The binder covered a largely hydrophobic patch on a DUF1064 domain-containing protein from Metabacillus, where a loop bearing methionine, phenylalanine and tryptophan lay beside strands presenting another tryptophan, an isoleucine and a lysine. All structures here were computed, and each reported effect rests on how a structure prediction model rated the interface, with nothing measured.

Target sequence: MKILKLSKKAYKQYTTTVKGNEDTDMDQVARKLTRNIQIVKEKVERHKWMKEKLIHESMFWTTYCYGDLHIKVWNGKVIRVKNFQGDNEFEFFVPKRRYEQISKQLRIEGYEKKFSRKKNNRKFV

Starting design, an 81-residue minibinder with three helices: HYTRRQIRRLIRESDEFLQELDSIEDPEFRENIKRRVRRILFELAEILRSGESDEEADRRVRRALREAREILREIRRKSAQ

Predicted structure:
Amino acid sequence: MKILKLSKKAYKQYTTTVKGNEDTDMDQVARKLTRNIQIVKEKVERHKWMKEKLIHESMFWTTYCYGDLHIKVWNGKVIRVKNFQGDNEFEFFVPKRRYEQISKQLRIEGYEKKFSRKKNNRKFV
Amino acid sequence: HYTRRQIRRLIRESDEFLQELDSIEDPEFRENIKRRVRRILFELAEILRSGESDEEADRRVRRALREAREILREIRRKSAQ
């Protein structure tokens, strides 16, 4: 799984709007956004009718809607992030086992290899 | 047919994209891409100003979209070097 590049603007948007990530470094934010996008893609693959709601193609970029977190990407790079923080009342179910597998593959902090039992907040953001 | 609202949205997206192009390091390539995106902006603005048929406007918008796709393809090729 290839980790997306991350703009400084999108990094700042993420760390100021996504709770619990105020001190997350740029590499880890890129990994977390890659996880979010992968989950959106897998959800659309299994439920093709959701594509128009979750993946918005524009003239130059693609926007992935991971619940209230909208992620704008071009040329393998996350360029903007907007977090609506629950204002849109969008229910977005994330399969727990798949979320953990992707987190381990991407080496996201808090997801130790085979022996991690620590699971803080099941709000899969 | 493309509505005036949709065309205004494409103009806004093109203008936003121009701002993201500053991250391209190669100055000659960056300026070539910027010039072409500005040309797309100008064309879309001309479509809004003209009183042409819906079919002619659609054809010009589709041409602008094809150029945008070509621009993205060239950026990908440059990044793969």

The binder's first helix reached from the target's Met59, Phe60 and Trp61 to its Trp74 and Ile79. The second touched target Phe60, and the third ran from target Met59 to Asn75. Each mutant was made from, and compared with, the best design so far, called the incumbent.

## Mutant 1: positions 17 and 79

Phe17 to Gln replaced a helix 1 ring that lay against target Phe60 and Trp74, and Ser79 to Glu replaced a helix 3 hydroxyl that hydrogen-bonded to target Asn75. The mutant ranked worse. It could not be placed reliably on the target, leaving the lost aromatic packing and the added charge both under suspicion.

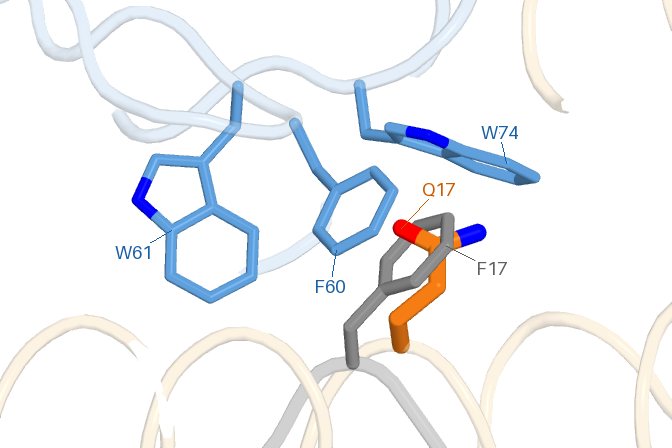
Phe17 to Gln, with the old side chain in gray, the new one in orange, and target Phe60, Trp61 and Trp74 in blue. Dashes in these pictures mark polar contacts in a single prediction; a bond that most other predictions lack is treated as absent in the text.

## Mutant 2: positions 17, 40 and 79

Phe17 to Gln and Ser79 to Glu were joined by Ile40 to Met, at a helix 2 position that grazed target Met59 and Phe60. Computed binding went down. The binding mode was uncertain, and the longer side chain at position 40 evidently did not rescue the pair.

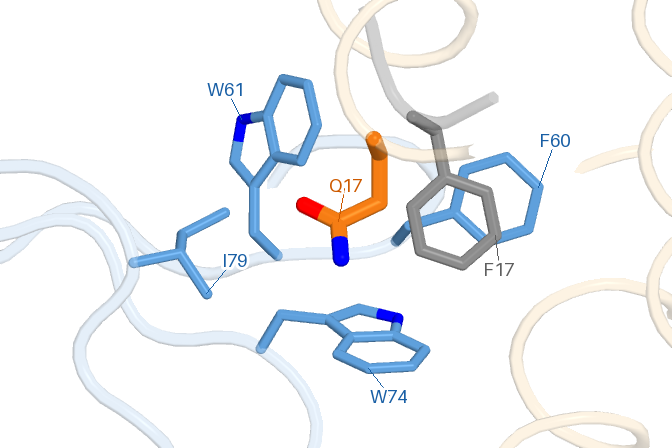
Phe17 to Gln beside target Phe60, Trp61, Trp74 and Ile79.

## Mutant 3: positions 10, 23 and 40

This mutant combined Leu10 to Met, Ser23 to Thr and Ile40 to Met. Leu10 rested on target Met59, Ser23 brushed target Trp74 and Lys77, and Ile40 skirted the target loop. The ranking was essentially unchanged, and the starting design stayed. Met10 kept the contact with target Met59, Thr23 remained peripheral, and Met40 settled against target Phe60. These conservative changes seemed tolerated, but the extra packing brought no net benefit.

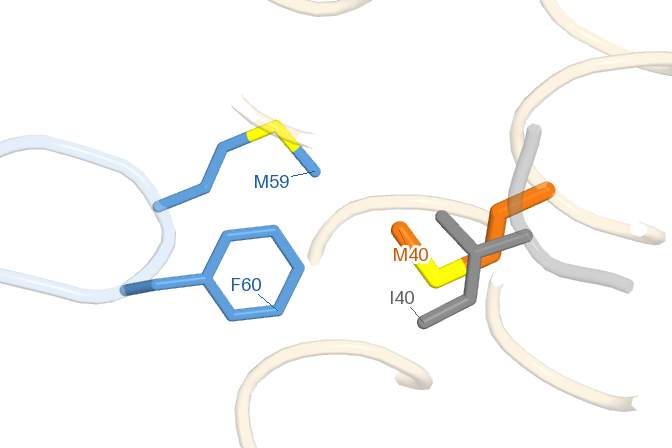
Ile40 to Met near target Met59 and Phe60.

## Mutant 4: positions 17 and 40

Phe17 to Gln and Ile40 to Met altered the ring against target Phe60 and Trp74 and the light contact with target Met59 and Phe60. The mutant was predicted to bind more weakly and had no dependable pose. Since binder Ser79 was intact, Gln17 became the common suspect in the losses so far.

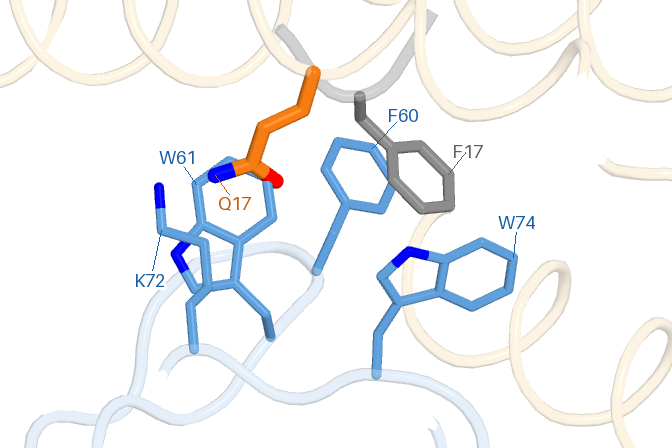
Phe17 to Gln, laid onto the earlier design's pose, with target Phe60, Trp61, Lys72 and Trp74.

## Mutant 5: positions 14 and 75

Ser14 to Tyr enlarged a helix 1 residue that only just reached target Met59 and Phe60, while Ile75 to Ala shortened a helix 3 residue lying against target Trp74 and Asn75. The result was a predicted loss. Tyrosine may have crowded the loop, or alanine may have left a gap, but the modelled complex was too uncertain to tell.

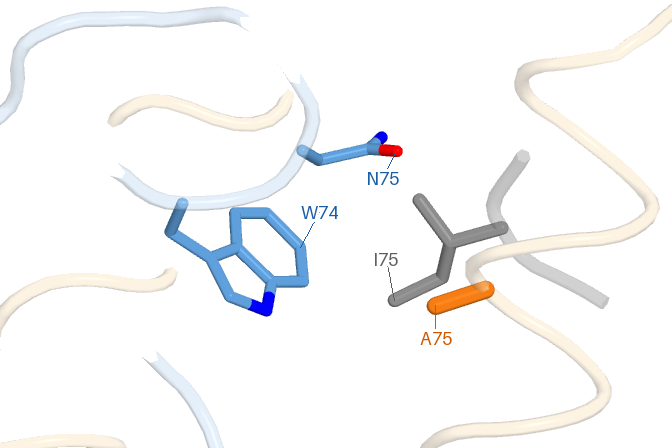
Ile75 to Ala next to target Trp74 and Asn75.

## Mutant 6: positions 10 and 13

The mutations were Leu10 to Lys and Glu13 to Ala. Leu10 contacted target Met59, while Glu13 hydrogen-bonded to that methionine's backbone and leaned on target Trp61. This pair ranked worse, and no convincing complex emerged. Putting a charge beside the methionine while deleting a hydrogen bond plausibly loosened the modelled hold on the loop.

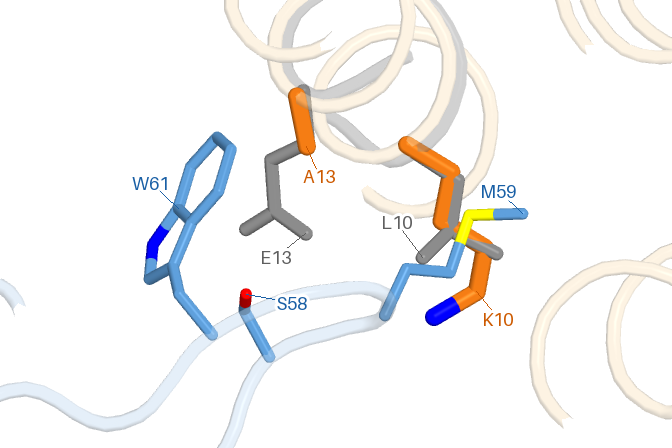
Glu13 to Ala and Leu10 to Lys with target Ser58, Met59 and Trp61.

## Mutant 7: positions 10, 17 and 72

Leu10 to Met, Phe17 to Gln and Leu72 to Val came together. Leu10 met target Met59, Phe17 met target Phe60 and Trp74, and Leu72 reached that same Phe60 from helix 3. Computed binding went up, making this the incumbent.

Met10 and Val72 kept their predecessors' partners. Gln17 still lay against both target rings and added a hydrogen bond to Trp74, which suits a tryptophan, whose mostly nonpolar ring carries a polar NH. Yet Gln17 had appeared in three losing mutants, so its value apparently depended on context. The flexible Met10 or smaller Val72 may have let it settle, though no single mutation could be credited.

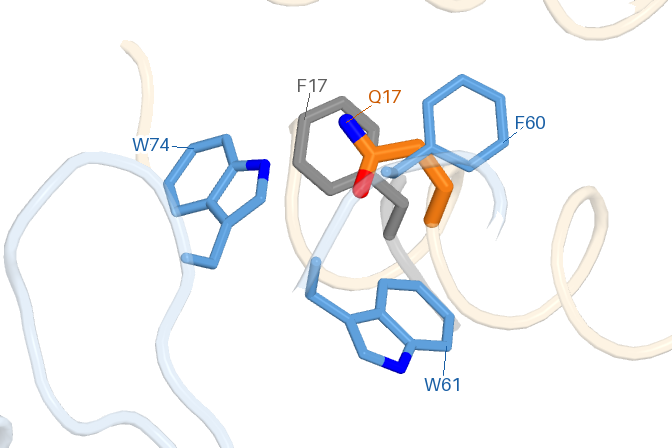
Phe17 to Gln among target Phe60, Trp61 and Trp74.

## Mutant 8: positions 65 and 76

In helix 3, Leu65 to Met changed a residue nestled against target Met59, and Arg76 to Lys changed one that skimmed target Asn75. The mutant ranked far worse than the new incumbent. Both substitutions were chemically mild, and without a trustworthy pose the contacts offered no explanation.

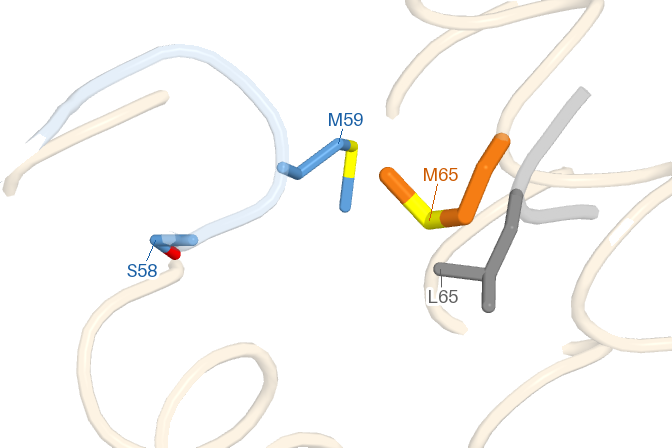
Leu65 to Met beside target Ser58 and Met59.

## Mutant 9: positions 10, 68 and 71

Met10 to Thr accompanied Ala68 to His and Ile71 to Glu. Met10 touched target Met59, Ala68 sat against target Met59 and Phe60, and Ile71 lay at the fringe of that phenylalanine. A large predicted loss followed, with no well-defined placement. All three mutations added polarity around hydrophobic side chains, and histidine may also have been too large for the alanine's space.

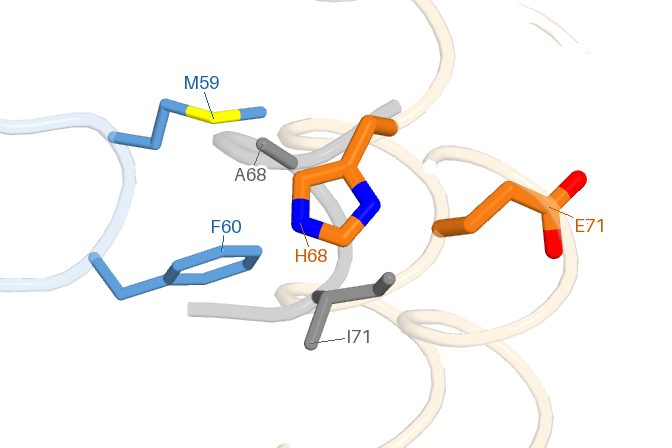
Ala68 to His and Ile71 to Glu, laid onto the earlier design's pose, with target Met59 and Phe60.

## Mutant 10: positions 23 and 45

Ser23 to Thr, at the edge of target Trp74, was paired with Ala45 to Gln, at a helix 2 position with no consistent target contact. The mutant was predicted to bind more tightly, and both mutations were carried forward. Thr23 still only brushed the tryptophan and Gln45 found no lasting partner, so the contacts did not explain the gain.

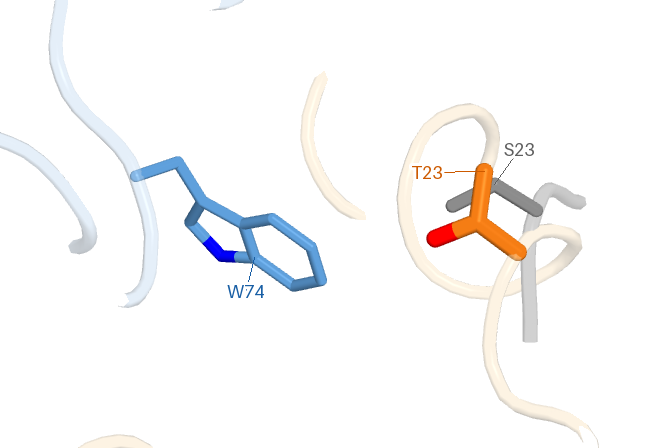
Ser23 to Thr near target Trp74.

## Mutant 11: positions 10, 16 and 40

The mutations were Met10 to Trp, Glu16 to Lys and Ile40 to Met. Met10 pressed on target Met59, which Ile40 grazed, and Glu16 lay along target Trp61 while forming a salt bridge with target Lys72. Computed binding went down sharply, and the pose was unresolved. Likely causes were repulsion between the lysines and excess bulk at position 10. Met40 had seemed tolerated in mutant 3.

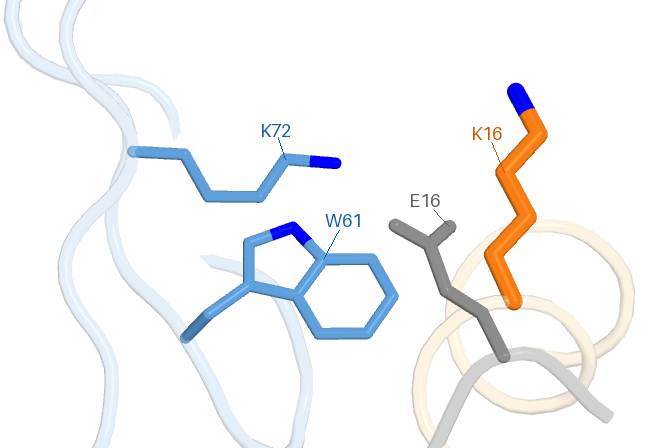
Glu16 to Lys with target Trp61 and Lys72.

## Mutant 12: positions 20 and 79

Glu20 to Leu removed a helix 1 charge lying over target Trp74 and Ile79, and Ser79 to Glu replaced the hydrogen-bond partner of target Asn75. The combination ranked far worse. No reliable structure was available to apportion the loss, although Glu79 had featured in earlier losses.

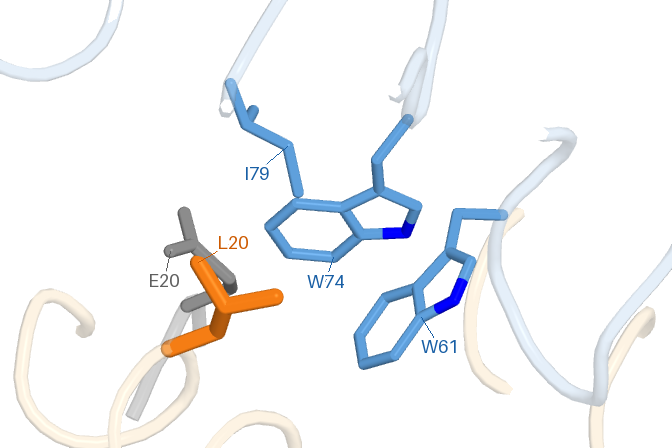
Glu20 to Leu beside target Trp61, Trp74 and Ile79.

## Mutant 13: positions 15 and 79

Asp15 to Ile, at a helix 1 position without a regular target partner, came with Ser79 to Glu, at the hydrogen bond to target Asn75. The mutant was predicted to bind more weakly. Glu79 formed a salt bridge with target Lys5 and still touched Asn75, but the hydrogen bond was gone. Target Met59 gained packing from binder Leu44 and lost it from binder Glu13. The new salt bridge may have been a poor trade for the serine's bond, though Ile15 could also have contributed.

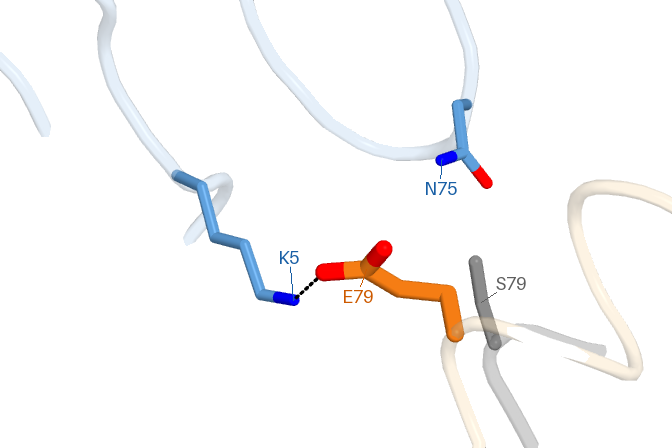
Ser79 to Glu with target Lys5 and Asn75.

## Mutant 14: positions 23, 24 and 75

Thr23 to Met and Ile24 to Phe enlarged residues at the end of helix 1 and in the following loop, both in slight contact with target Trp74. Ile75 to Asn put a polar group where isoleucine had rested on target Trp74 and Asn75. The predicted loss was large.

All three new side chains packed against target Trp74, Met23 also reached target Ile79, and binder residues 75 and 76 made backbone hydrogen bonds to target Asn75. However, binder Glu13 lost a hydrogen bond to target Ser58, and binder Glu20 left target Trp74 and Ile79 for a salt bridge with target Arg80. The added contacts may have displaced a better arrangement.

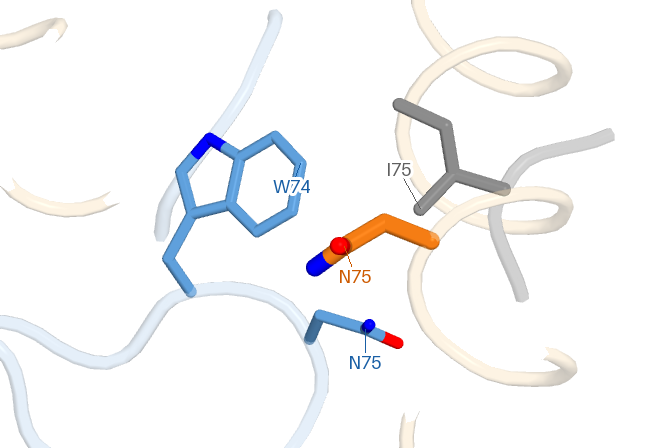
Binder Ile75 to Asn beside target Trp74 and Asn75.

## Mutant 15: positions 13, 68 and 71

Glu13 to Asp shortened a side chain that lay along target Ser58, Met59 and Trp61, hydrogen-bonding to the serine and the methionine's backbone. Ala68 to Gly removed a methyl group from against target Met59 and Phe60, and Ile71 to Leu reshaped a marginal contact with the latter. Computed binding fell steeply, leaving no credible pose. Aspartate may have been too short for those bonds, while glycine could have cost both packing and helix stability.

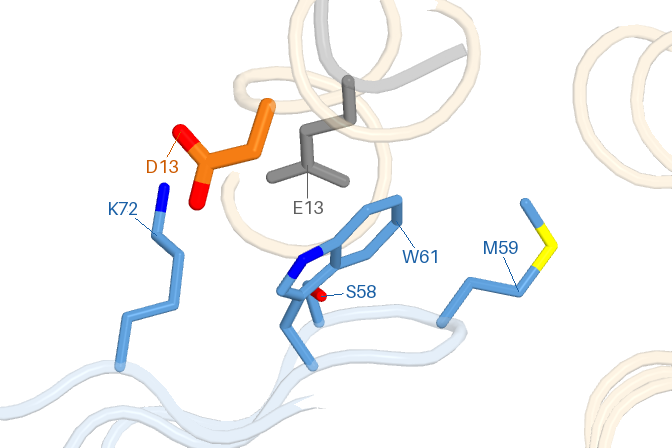
Glu13 to Asp with target Ser58, Met59, Trp61 and Lys72.

## Mutant 16: positions 15 and 20

Asp15 to Ile and Glu20 to Leu replaced two acidic residues, the first without a stable target contact and the second lying over target Trp74 and Ile79. The mutant ranked far better and became the incumbent. Leu20 kept those partners and added target Trp61, Ile15 made no persistent contact, and binder Glu13 stopped packing against target Met59 but kept its hydrogen bonds.

Leucine probably suited this hydrophobic surface better than a carboxylate, which is costly to remove from water. Each mutation had lost when paired with Ser79 to Glu, pointing to Glu79 as the liability in mutants 12 and 13. Neither was tested alone, so Ile15 may have shared in the gain.

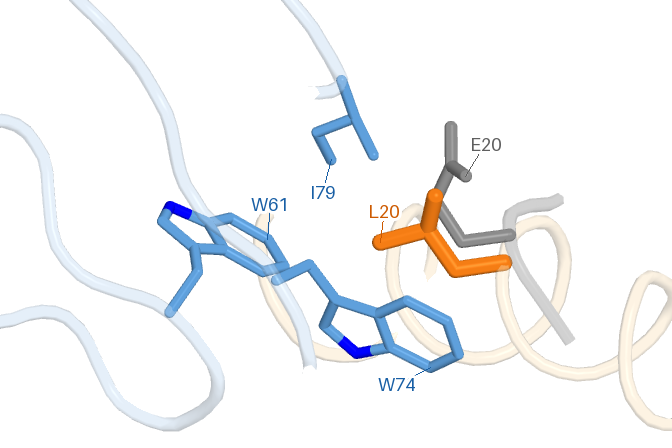
Glu20 to Leu among target Trp61, Trp74 and Ile79.

## The best design and what the target favored

Mutant 16 was the overall best and ranked far better than the start. It carried Leu10 to Met, Asp15 to Ile, Phe17 to Gln, Glu20 to Leu, Ser23 to Thr, Ala45 to Gln and Leu72 to Val.

Final sequence: HYTRRQIRRMIRESIEQLQLLDTIEDPEFRENIKRRVRRILFELQEILRSGESDEEADRRVRRALREAREIVREIRRKSAQ

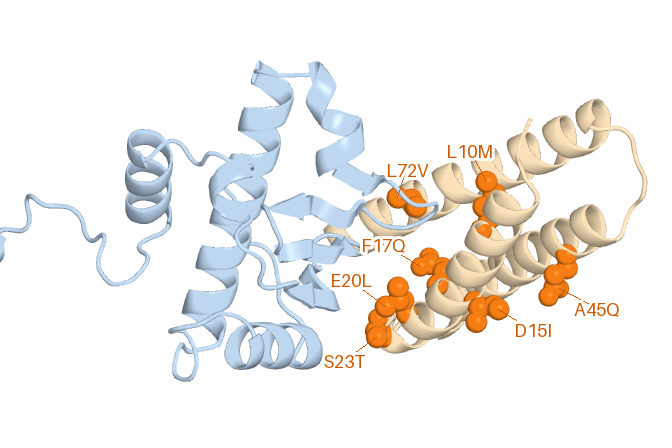
The whole final complex, with the target in pale blue, the binder in pale orange and side chains that differ from the start as orange spheres.

The predictions favored small to medium nonpolar side chains around target Met59 and Phe60, supplied by binder Met10, Val37, Leu65, Ala68 and Val72. Over target Trp61, Trp74 and Ile79 they favored binder Leu20, with binder Ile24 against Trp74 and binder Ile75 against target Asn75. Polar binder residues were favored where they had a specific target partner: Glu13 with Ser58 and the Met59 backbone, Glu16 with Lys72, Ser79 with Asn75, and Gln17 with Trp74, the last only in designs that also had Met10 and Val72.

The clearest thing to avoid was glutamate at binder position 79, which appeared only in losing mutants. More tentatively, since mutations always came in groups, the predictions disfavored added charge or large rings beside target Met59 and Phe60, a positive charge at binder position 16, shortening binder Glu13, and replacing binder Leu65, Ala68 or Ile75.